The target is a PadR family transcriptional regulator from Actinomycetes.

Target sequence: MTTPTQAVLRVLLDGPEREHYGLELGTQAGLPSGTLYPILARLEQAGWVESRWEDPETHVHEGRPRRRYYRITPDGAEQSRAAIARAQRRRPVPGRLLRPGPVTGGGS

Starting nanobody, numbered sequentially along the chain: QVQLVESGGGLVQAGGSLRLSCAASGSIFGFESMGWYRQAPGKQRELVAAINYFGDIYYADSVKGRFTLSRDNAKNTVYLQMNSLKPEDTAVYYCNVLDIRSYWGQGTQVTVSS

This is the structural model for those sequences.
Amino acid sequence: MTTPTQAVLRVLLDGPEREHYGLELGTQAGLPSGTLYPILARLEQAGWVESRWEDPETHVHEGRPRRRYYRITPDGAEQSRAAIARAQRRRPVPGRLLRPGPVTGGGS
Amino acid sequence: QVQLVESGGGLVQAGGSLRLSCAASGSIFGFESMGWYRQAPGKQRELVAAINYFGDIYYADSVKGRFTLSRDNAKNTVYLQMNSLKPEDTAVYYCNVLDIRSYWGQGTQVTVSS
Repeated sequence: MTTPTQAVLRVLLDGPEREHYGLELGTQAGLPSGTLYPILARLEQAGWVESRWEDPETHVHEGRPRRRYYRITPDGAEQSRAAIARAQRRRPVPGRLLRPGPVTGGGS
Repeated sequence: QVQLVESGGGLVQAGGSLRLSCAASGSIFGFESMGWYRQAPGKQRELVAAINYFGDIYYADSVKGRFTLSRDNAKNTVYLQMNSLKPEDTAVYYCNVLDIRSYWGQGTQVTVSS
């Protein structure tokens, strides 16, 4: 689990029964849209997050494009807590000069 | 840091057309929605048209059917095709990334004479 993905999950877990839209998630997780939305897509494909488009009537009155809202699923909340706990027990080095898996990655 | 450069404004007679371009350079941080605003003298800046990350487009009622927004992701550029222009469309037009404060370009003047 990458540090950006962990940041997204922590925001969702802070309000597991609330819906969040992309700007809110990006702002709280400290992530730009180009990083945020691929993470949300993968989480939704895994069944950890669900999404919906806002009601057209709402965004018309506010004079802006439609927002997509995201919510962590019950399974996603359980799995996210477990995955974060596992990541915290290890020494993650996401996105840095990682060695190709320790010699074990040589084809085991 | 994002820099935005508007171009394509000018003087045109009512019923005419203009095409505005907005080129974004530097980091495109927080690029959820990008669009065009306008500000006429003595009025508040208003959103004219915007496109979100997923391609959903908003148009202000005053421009629906006359203005068309498009985006070229390879060039980090959005375009506003303005047709059937009216004197009421006279304003300085700005592009920006919605939901991010701080990055206004210099704008491009559109003047529509009757």

Every structure and every effect on binding reported here comes from computation, not from experiment.

Step 1 is Asn52Leu/Asp56Tyr, in the binder's CDR2. Both original residues hydrogen-bond to the backbone of target Arg66. Asn52 also rests on target Pro65, while Asp56 lies against Arg66 and forms a salt bridge with it. With these mutations present, predicted binding appears diminished. The variant has no reliable placement on the target, plausibly because two polar anchors are replaced at once.

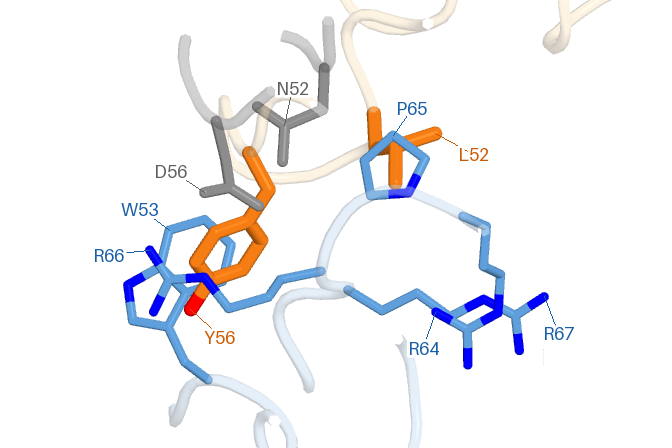
Asn52Leu/Asp56Tyr laid onto the starting pose, with old side chains gray, new ones orange, and target residues, including Trp53, Pro65 and Arg66, blue. The close-ups each come from a single predicted structure, whose polar contacts are dashed; some don't hold up in repeat predictions, and the text doesn't count them.

Step 2 applies Glu32Met/Tyr58Met to the starting design, still the baseline. Glu32 in CDR1 hydrogen-bonds to target Tyr37, and Tyr58 in CDR2 covers the target's Gly63, Arg64 and Pro65 loop. If this pair is engineered in, the target is expected to find the binder a looser partner. No dependable pose emerges. Methionine offers neither a carboxylate nor a flat ring, and either loss could matter.

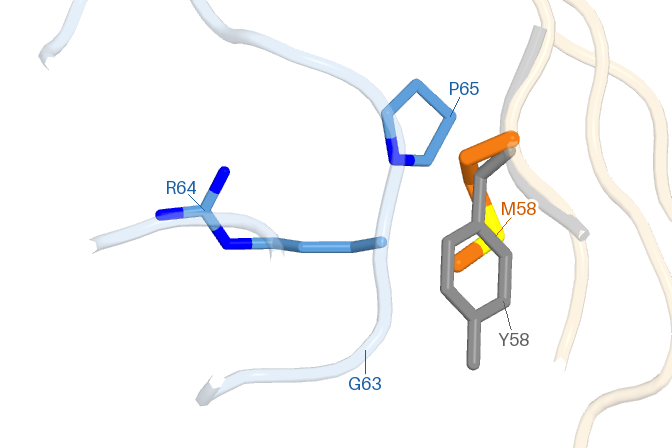
Tyr58Met laid onto the starting pose, beside target Gly63, Arg64 and Pro65.

Step 3 is Ser33Trp/Phe54Leu. Binder Ser33 in CDR1 only grazes target Pro65, whereas Phe54 in CDR2 sits among target Tyr37, Trp53 and Arg68. The double substitution reduces predicted affinity, and the binding mode becomes uncertain. Leucine may fill that largely aromatic patch less well, or tryptophan may be too bulky beside the proline.

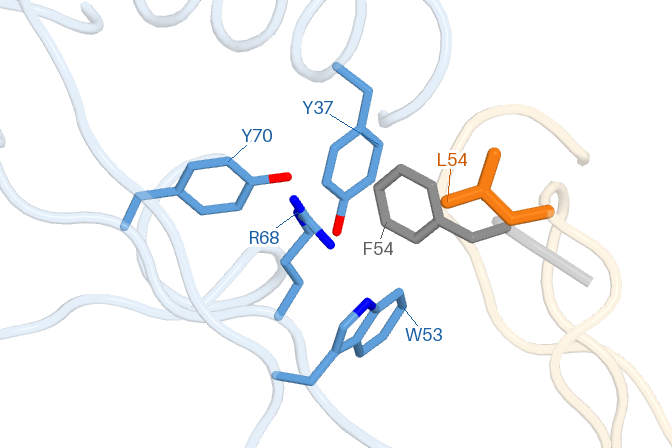
Phe54Leu overlaid on the starting pose, with target Tyr37, Trp53, Arg68 and Tyr70.

Step 4, Glu32Leu/Tyr58Phe, returns to the hydrogen bond with target Tyr37 and the ring over target Gly63 to Pro65. Swapping in this pair is expected to leave a weaker binder. Its contacts cannot be assigned with confidence. Since phenylalanine keeps the ring, suspicion falls on the lost carboxylate, although the tyrosine hydroxyl disappears too.

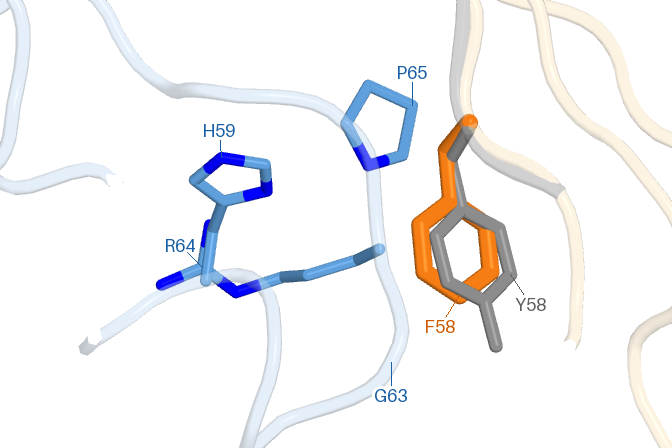
Tyr58Phe laid onto the starting pose, near target His59, Gly63, Arg64 and Pro65.

Step 5 makes two CDR1 mutations, Phe29Asp/Ser33Tyr. Phe29 leans on target Leu31, and the serine scarcely reaches target Pro65. Compared with the baseline, the pair is predicted to enhance affinity greatly, and it is carried forward.

The binder shifts its pose. Asp29 lies against target Pro32 and Gly34, makes a backbone-to-backbone hydrogen bond with Gly34, and hydrogen-bonds to Thr35. Tyr33 rests on target Pro65. Binder Leu47 now meets target Arg64 and Pro65, and Leu98 in CDR3 meets target Leu23. In exchange, binder Asn52 leaves Pro65, and Asp56 keeps only its salt bridge to Arg66. Aspartate probably suits the start of the target helix, where hydrogen-bond donors tend to be exposed, and aromatic rings generally stack well on proline. Neither mutation can be credited alone.

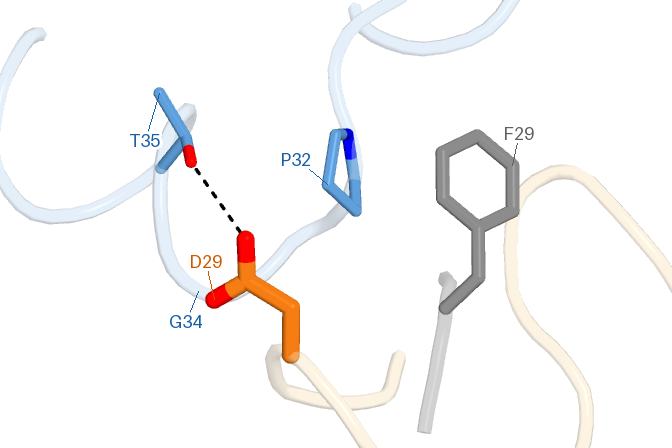
Phe29Asp with the earlier binder laid onto the new pose, beside target Pro32, Gly34 and Thr35.

Step 6 is Glu32Gln/Tyr58Ser. In the new baseline, Glu32 contacts target Leu23, lies against and hydrogen-bonds to Tyr37, and bonds through its own backbone to target Ser33. Tyr58 still covers target Gly63 to Pro65. In the presence of these mutations, modelled binding appears sharply diminished, with no trustworthy pose. Glutamine keeps glutamate's shape, so the charge may matter, but serine also removes most of the surface facing the loop.

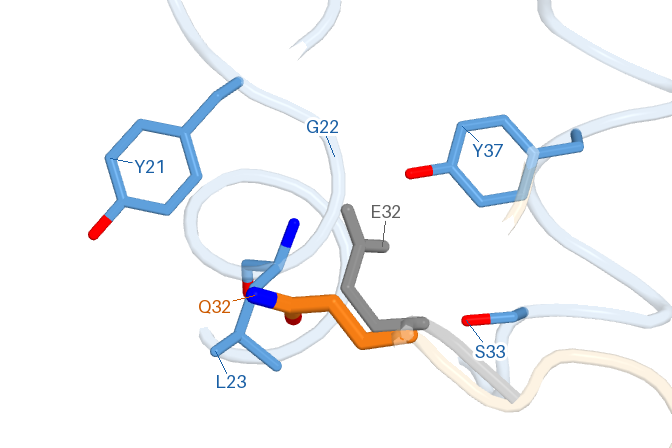
Glu32Gln overlaid on the baseline pose, among target Gly22, Leu23, Ser33 and Tyr37.

Step 7 is Tyr33Asp/Asn52Gly. Tyr33 sits on target Pro65, while Asn52 now only brushes target Trp53 and Arg66. With both mutations built in, the target is predicted to find the binder a much looser partner. The complex has no well-defined arrangement. A small charged group is probably a poor replacement for the ring on proline, and glycine may also loosen CDR2.

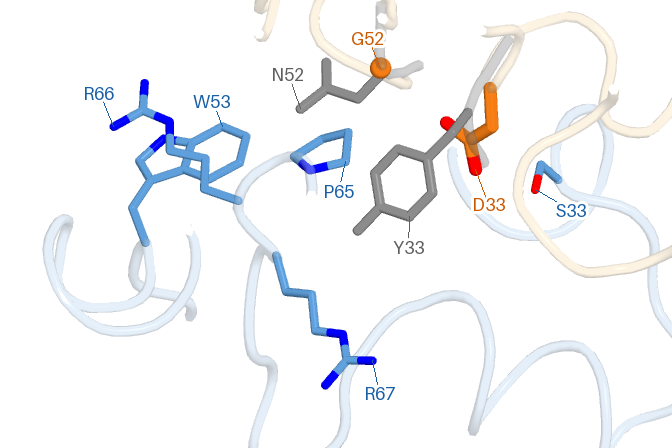
Tyr33Asp/Asn52Gly laid onto the baseline pose, near target Trp53, Pro65 and Arg66.

Step 8, Asp29Phe/Tyr33Asp, changes the residue bonded to target Gly34 and Thr35 together with the ring on target Pro65. The substitutions greatly reduce computed affinity. Neither new residue holds a stable contact. Binder Leu98 moves from target Leu23 to Pro65, and binder Glu32 and Asp99 each lose a hydrogen bond to target Ser33. This suggests that positions 29 and 33, singly or together, help keep the rest of the interface aligned.

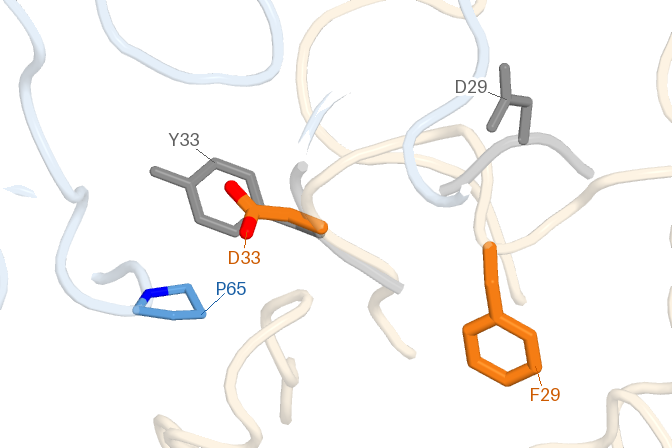
Asp29Phe/Tyr33Asp with the earlier binder laid onto the new pose, showing target Pro65.

Step 9 is Ala50Gly/Tyr53Glu, in CDR2. Ala50 touches target Pro65, and Tyr53 lies against target Ser33 and Tyr37. Swapping these in is predicted to make a weaker binder. Gly50 hardly reaches the proline, and Glu53 keeps only Tyr37. Binder Ile100 gains target Pro32, but the Glu32 backbone bond to target Ser33 and the Asp56 salt bridge to target Arg66 vanish. Thinner packing at the two mutated sites is a likely contributor.

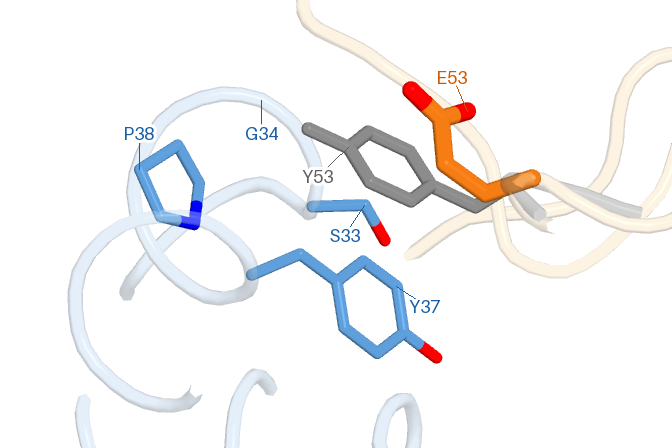
Tyr53Glu beside target Ser33, Gly34, Tyr37 and Pro38.

Step 10 is Glu32Thr/Tyr33Met, replacing the glutamate that engages target Leu23, Ser33 and Tyr37 and the tyrosine on target Pro65. Relative to the baseline, the pair is predicted to reduce affinity severely. No convincing pose is found. Threonine may be too short to reach Tyr37, and flexible methionine may cover the proline less well than a ring.

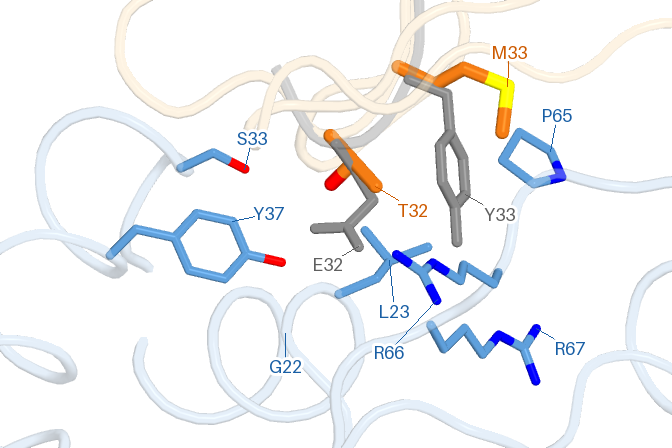
Glu32Thr/Tyr33Met overlaid on the baseline pose, with target Leu23, Ser33, Tyr37 and Pro65.

Step 11 is Gly30Lys/Tyr58Ile. Gly30 in CDR1 skims target Ser33 and Gly34, and Tyr58 spans target Gly63 to Pro65. The mutations compromise modelled affinity. Lys30 settles on Gly34, while Ile58 touches target His59 and Pro65 but gives up Gly63 and Arg64. Binder Leu47 trades target Pro65 for Gly63, and Ile100 trades target Gly26 for Pro32. A shorter, branched side chain at 58 may follow the loop less well, though the lysine could share the cost.

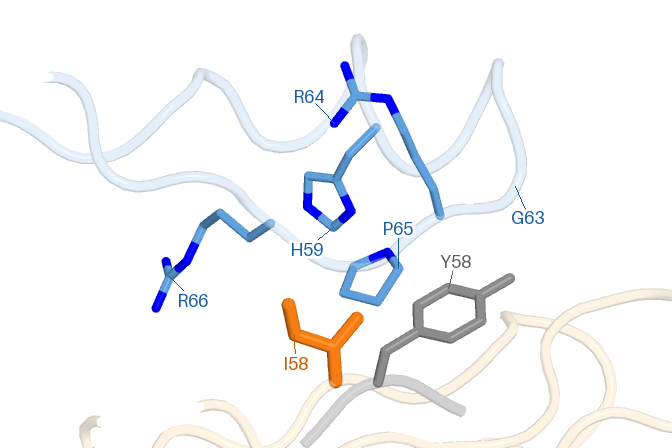
Tyr58Ile beside target His59 and the Gly63 to Arg66 loop.

Step 12 is Phe31His/Ile100Leu. Phe31 in CDR1 has only a glancing contact with target Ser33, and Ile100 in CDR3 rests on target Gly26 and Leu31. With this pair present, predicted binding appears essentially unaffected, and the baseline is kept. His31 stays marginal, Leu100 contacts target Leu31 and Pro32, and binder Leu47 loses target Arg64 and Pro65. Position 31 seems peripheral, and leucine apparently supplies comparable hydrophobic bulk at 100.

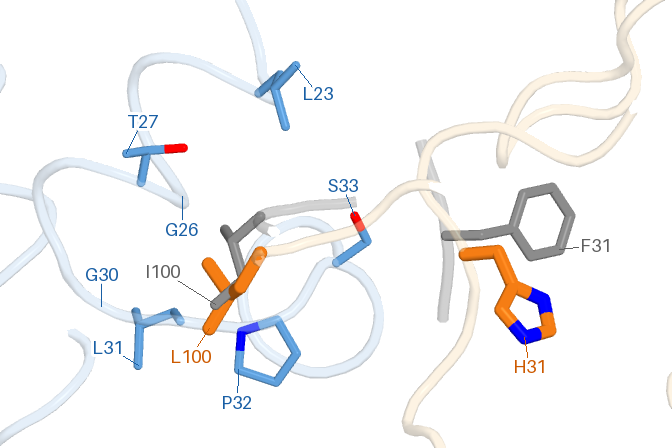
Phe31His/Ile100Leu with target Gly26, Leu31, Pro32 and Ser33.

Step 13 is Asp29Ser/Tyr33Val. Asp29 engages target Pro32, Gly34 and Thr35, and Tyr33 covers target Pro65. If these mutations are introduced, the target is expected to find the binder a far looser partner. The variant cannot be placed reliably. Serine can hydrogen-bond but lacks aspartate's charge and reach, and valine is hydrophobic but has no ring, so either could be responsible.

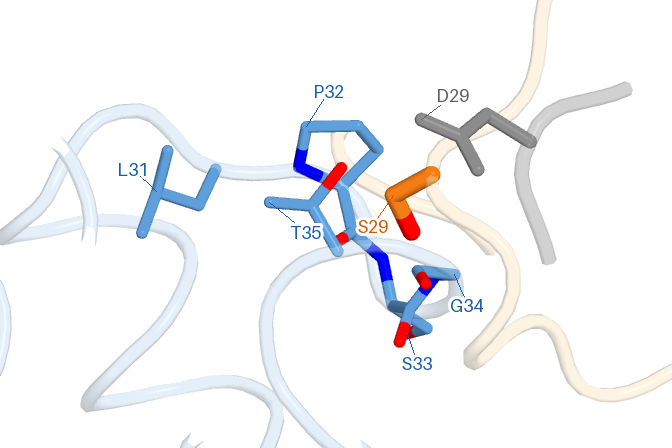
Asp29Ser laid onto the baseline pose, along target Leu31 to Thr35.

Step 14 is Phe31Tyr/Asp56Glu. Phe31 just grazes target Ser33, and Asp56 forms the salt bridge with target Arg66. The double substitution enhances predicted affinity and becomes the baseline. Tyr31 remains at the fringe, while Glu56 lies against target Trp53 instead of pairing with Arg66. Binder Glu32 gains a hydrogen bond to target Ser33, and Leu47 loses target Arg64. Glutamate's extra methylene may provide the reach to the tryptophan, although an indirect effect of Tyr31 cannot be excluded.

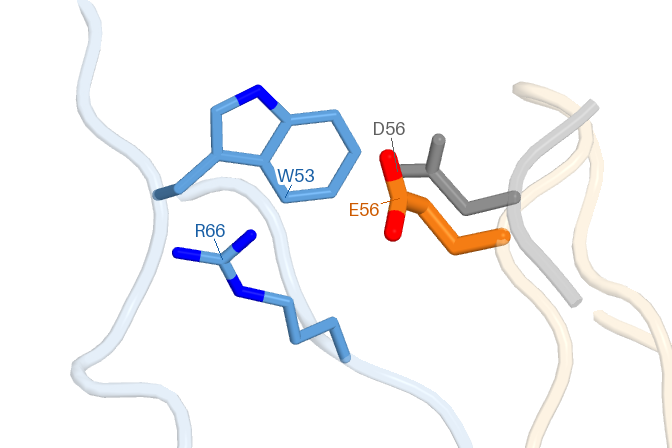
Asp56Glu with target Trp53 and Arg66.

Step 15 is Tyr53Phe/Ile100Ala. Tyr53 contacts target Ser33 and Tyr37, and Ile100 contacts target Gly26 and Leu31. Swapping in the pair is expected to weaken binding. Phe53 keeps both neighbours, whereas Ala100 loses its own and merely brushes target Leu23 and Thr27. Lost CDR3 packing is the likelier cause, though the missing hydroxyl is not tested separately.

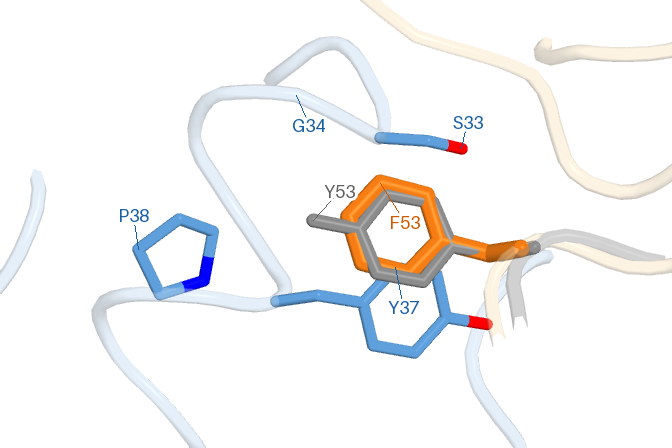
Tyr53Phe near target Ser33, Gly34, Tyr37 and Pro38.

Step 16 is Asn52Ser/Tyr58Lys. In this baseline Asn52 hydrogen-bonds to the backbone of target Arg66, and Tyr58 covers target Gly63 to Pro65. The pair is predicted to roughly preserve affinity and is not adopted. Ser52 touches Pro65, and Lys58 runs along target Glu62, Arg64 and Pro65. Binder Leu47 gains target Gly63, while Glu32 loses hydrogen bonds to target Ser33 and the Leu23 backbone. Lysine's long chain, with its charge near Glu62, may stand in for the ring.

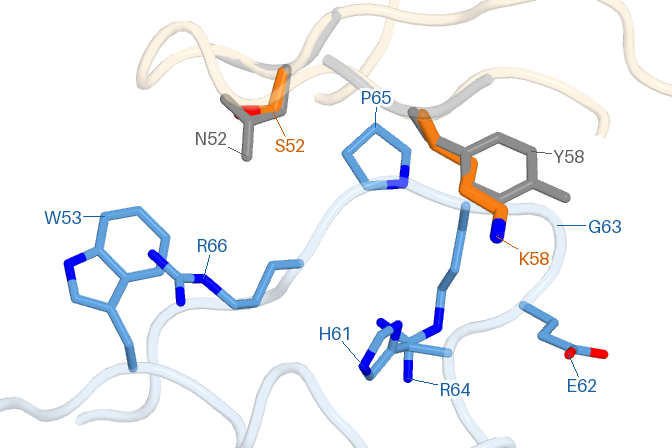
Asn52Ser/Tyr58Lys with target Trp53 and the His61 to Arg66 stretch.

The best design overall comes from step 14 and carries Phe29Asp/Phe31Tyr/Ser33Tyr/Asp56Glu. It has a confidently modelled interface and is predicted to bind far better than the starting nanobody.

Final sequence: QVQLVESGGGLVQAGGSLRLSCAASGSIDGYEYMGWYRQAPGKQRELVAAINYFGEIYYADSVKGRFTLSRDNAKNTVYLQMNSLKPEDTAVYYCNVLDIRSYWGQGTQVTVSS

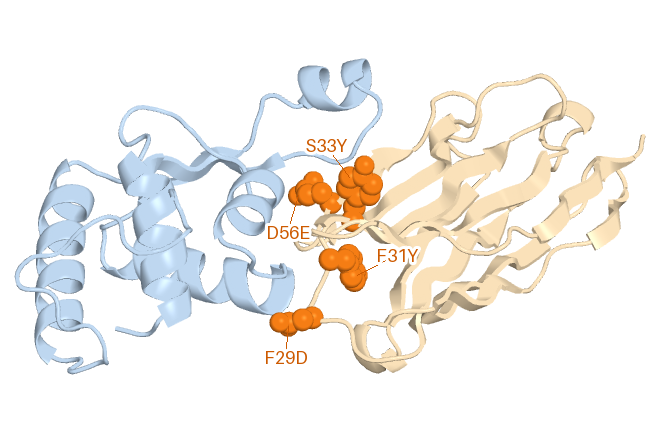
The whole final complex, with the target pale blue, the binder pale orange, and side chains that differ from the start as orange spheres.

The predictions favor a binder that holds both the target surface from Gly22 to Tyr37 and the loop around Pro65. Because the mutations come in pairs, preferences at single positions remain inferences. On the first surface, they favor binder Asp29 bonding to target Gly34 and Thr35, and Glu32 bonding to target Leu23, Ser33 and Tyr37. CDR3 supports these with Leu98 on target Leu23, Asp99 bonded to target Ser33, and isoleucine or leucine at 100 on target Leu31. The binder's aromatic Tyr53 and Phe54 both meet target Tyr37, with Phe54 and Glu56 reaching target Trp53.

Around target Pro65, the predictions favor binder Tyr33, Ala50, a small polar residue at 52, and a far-reaching side chain at 58, either tyrosine or, alongside Ser52, lysine. Binder position 31 accepts several rings, and the salt bridge to target Arg66 appears dispensable. The changes to avoid are replacing binder Asp29, Glu32 or Tyr33 and trimming the packing residues at 50, 53, 54 or 100, since every variant that does so is predicted to bind more weakly.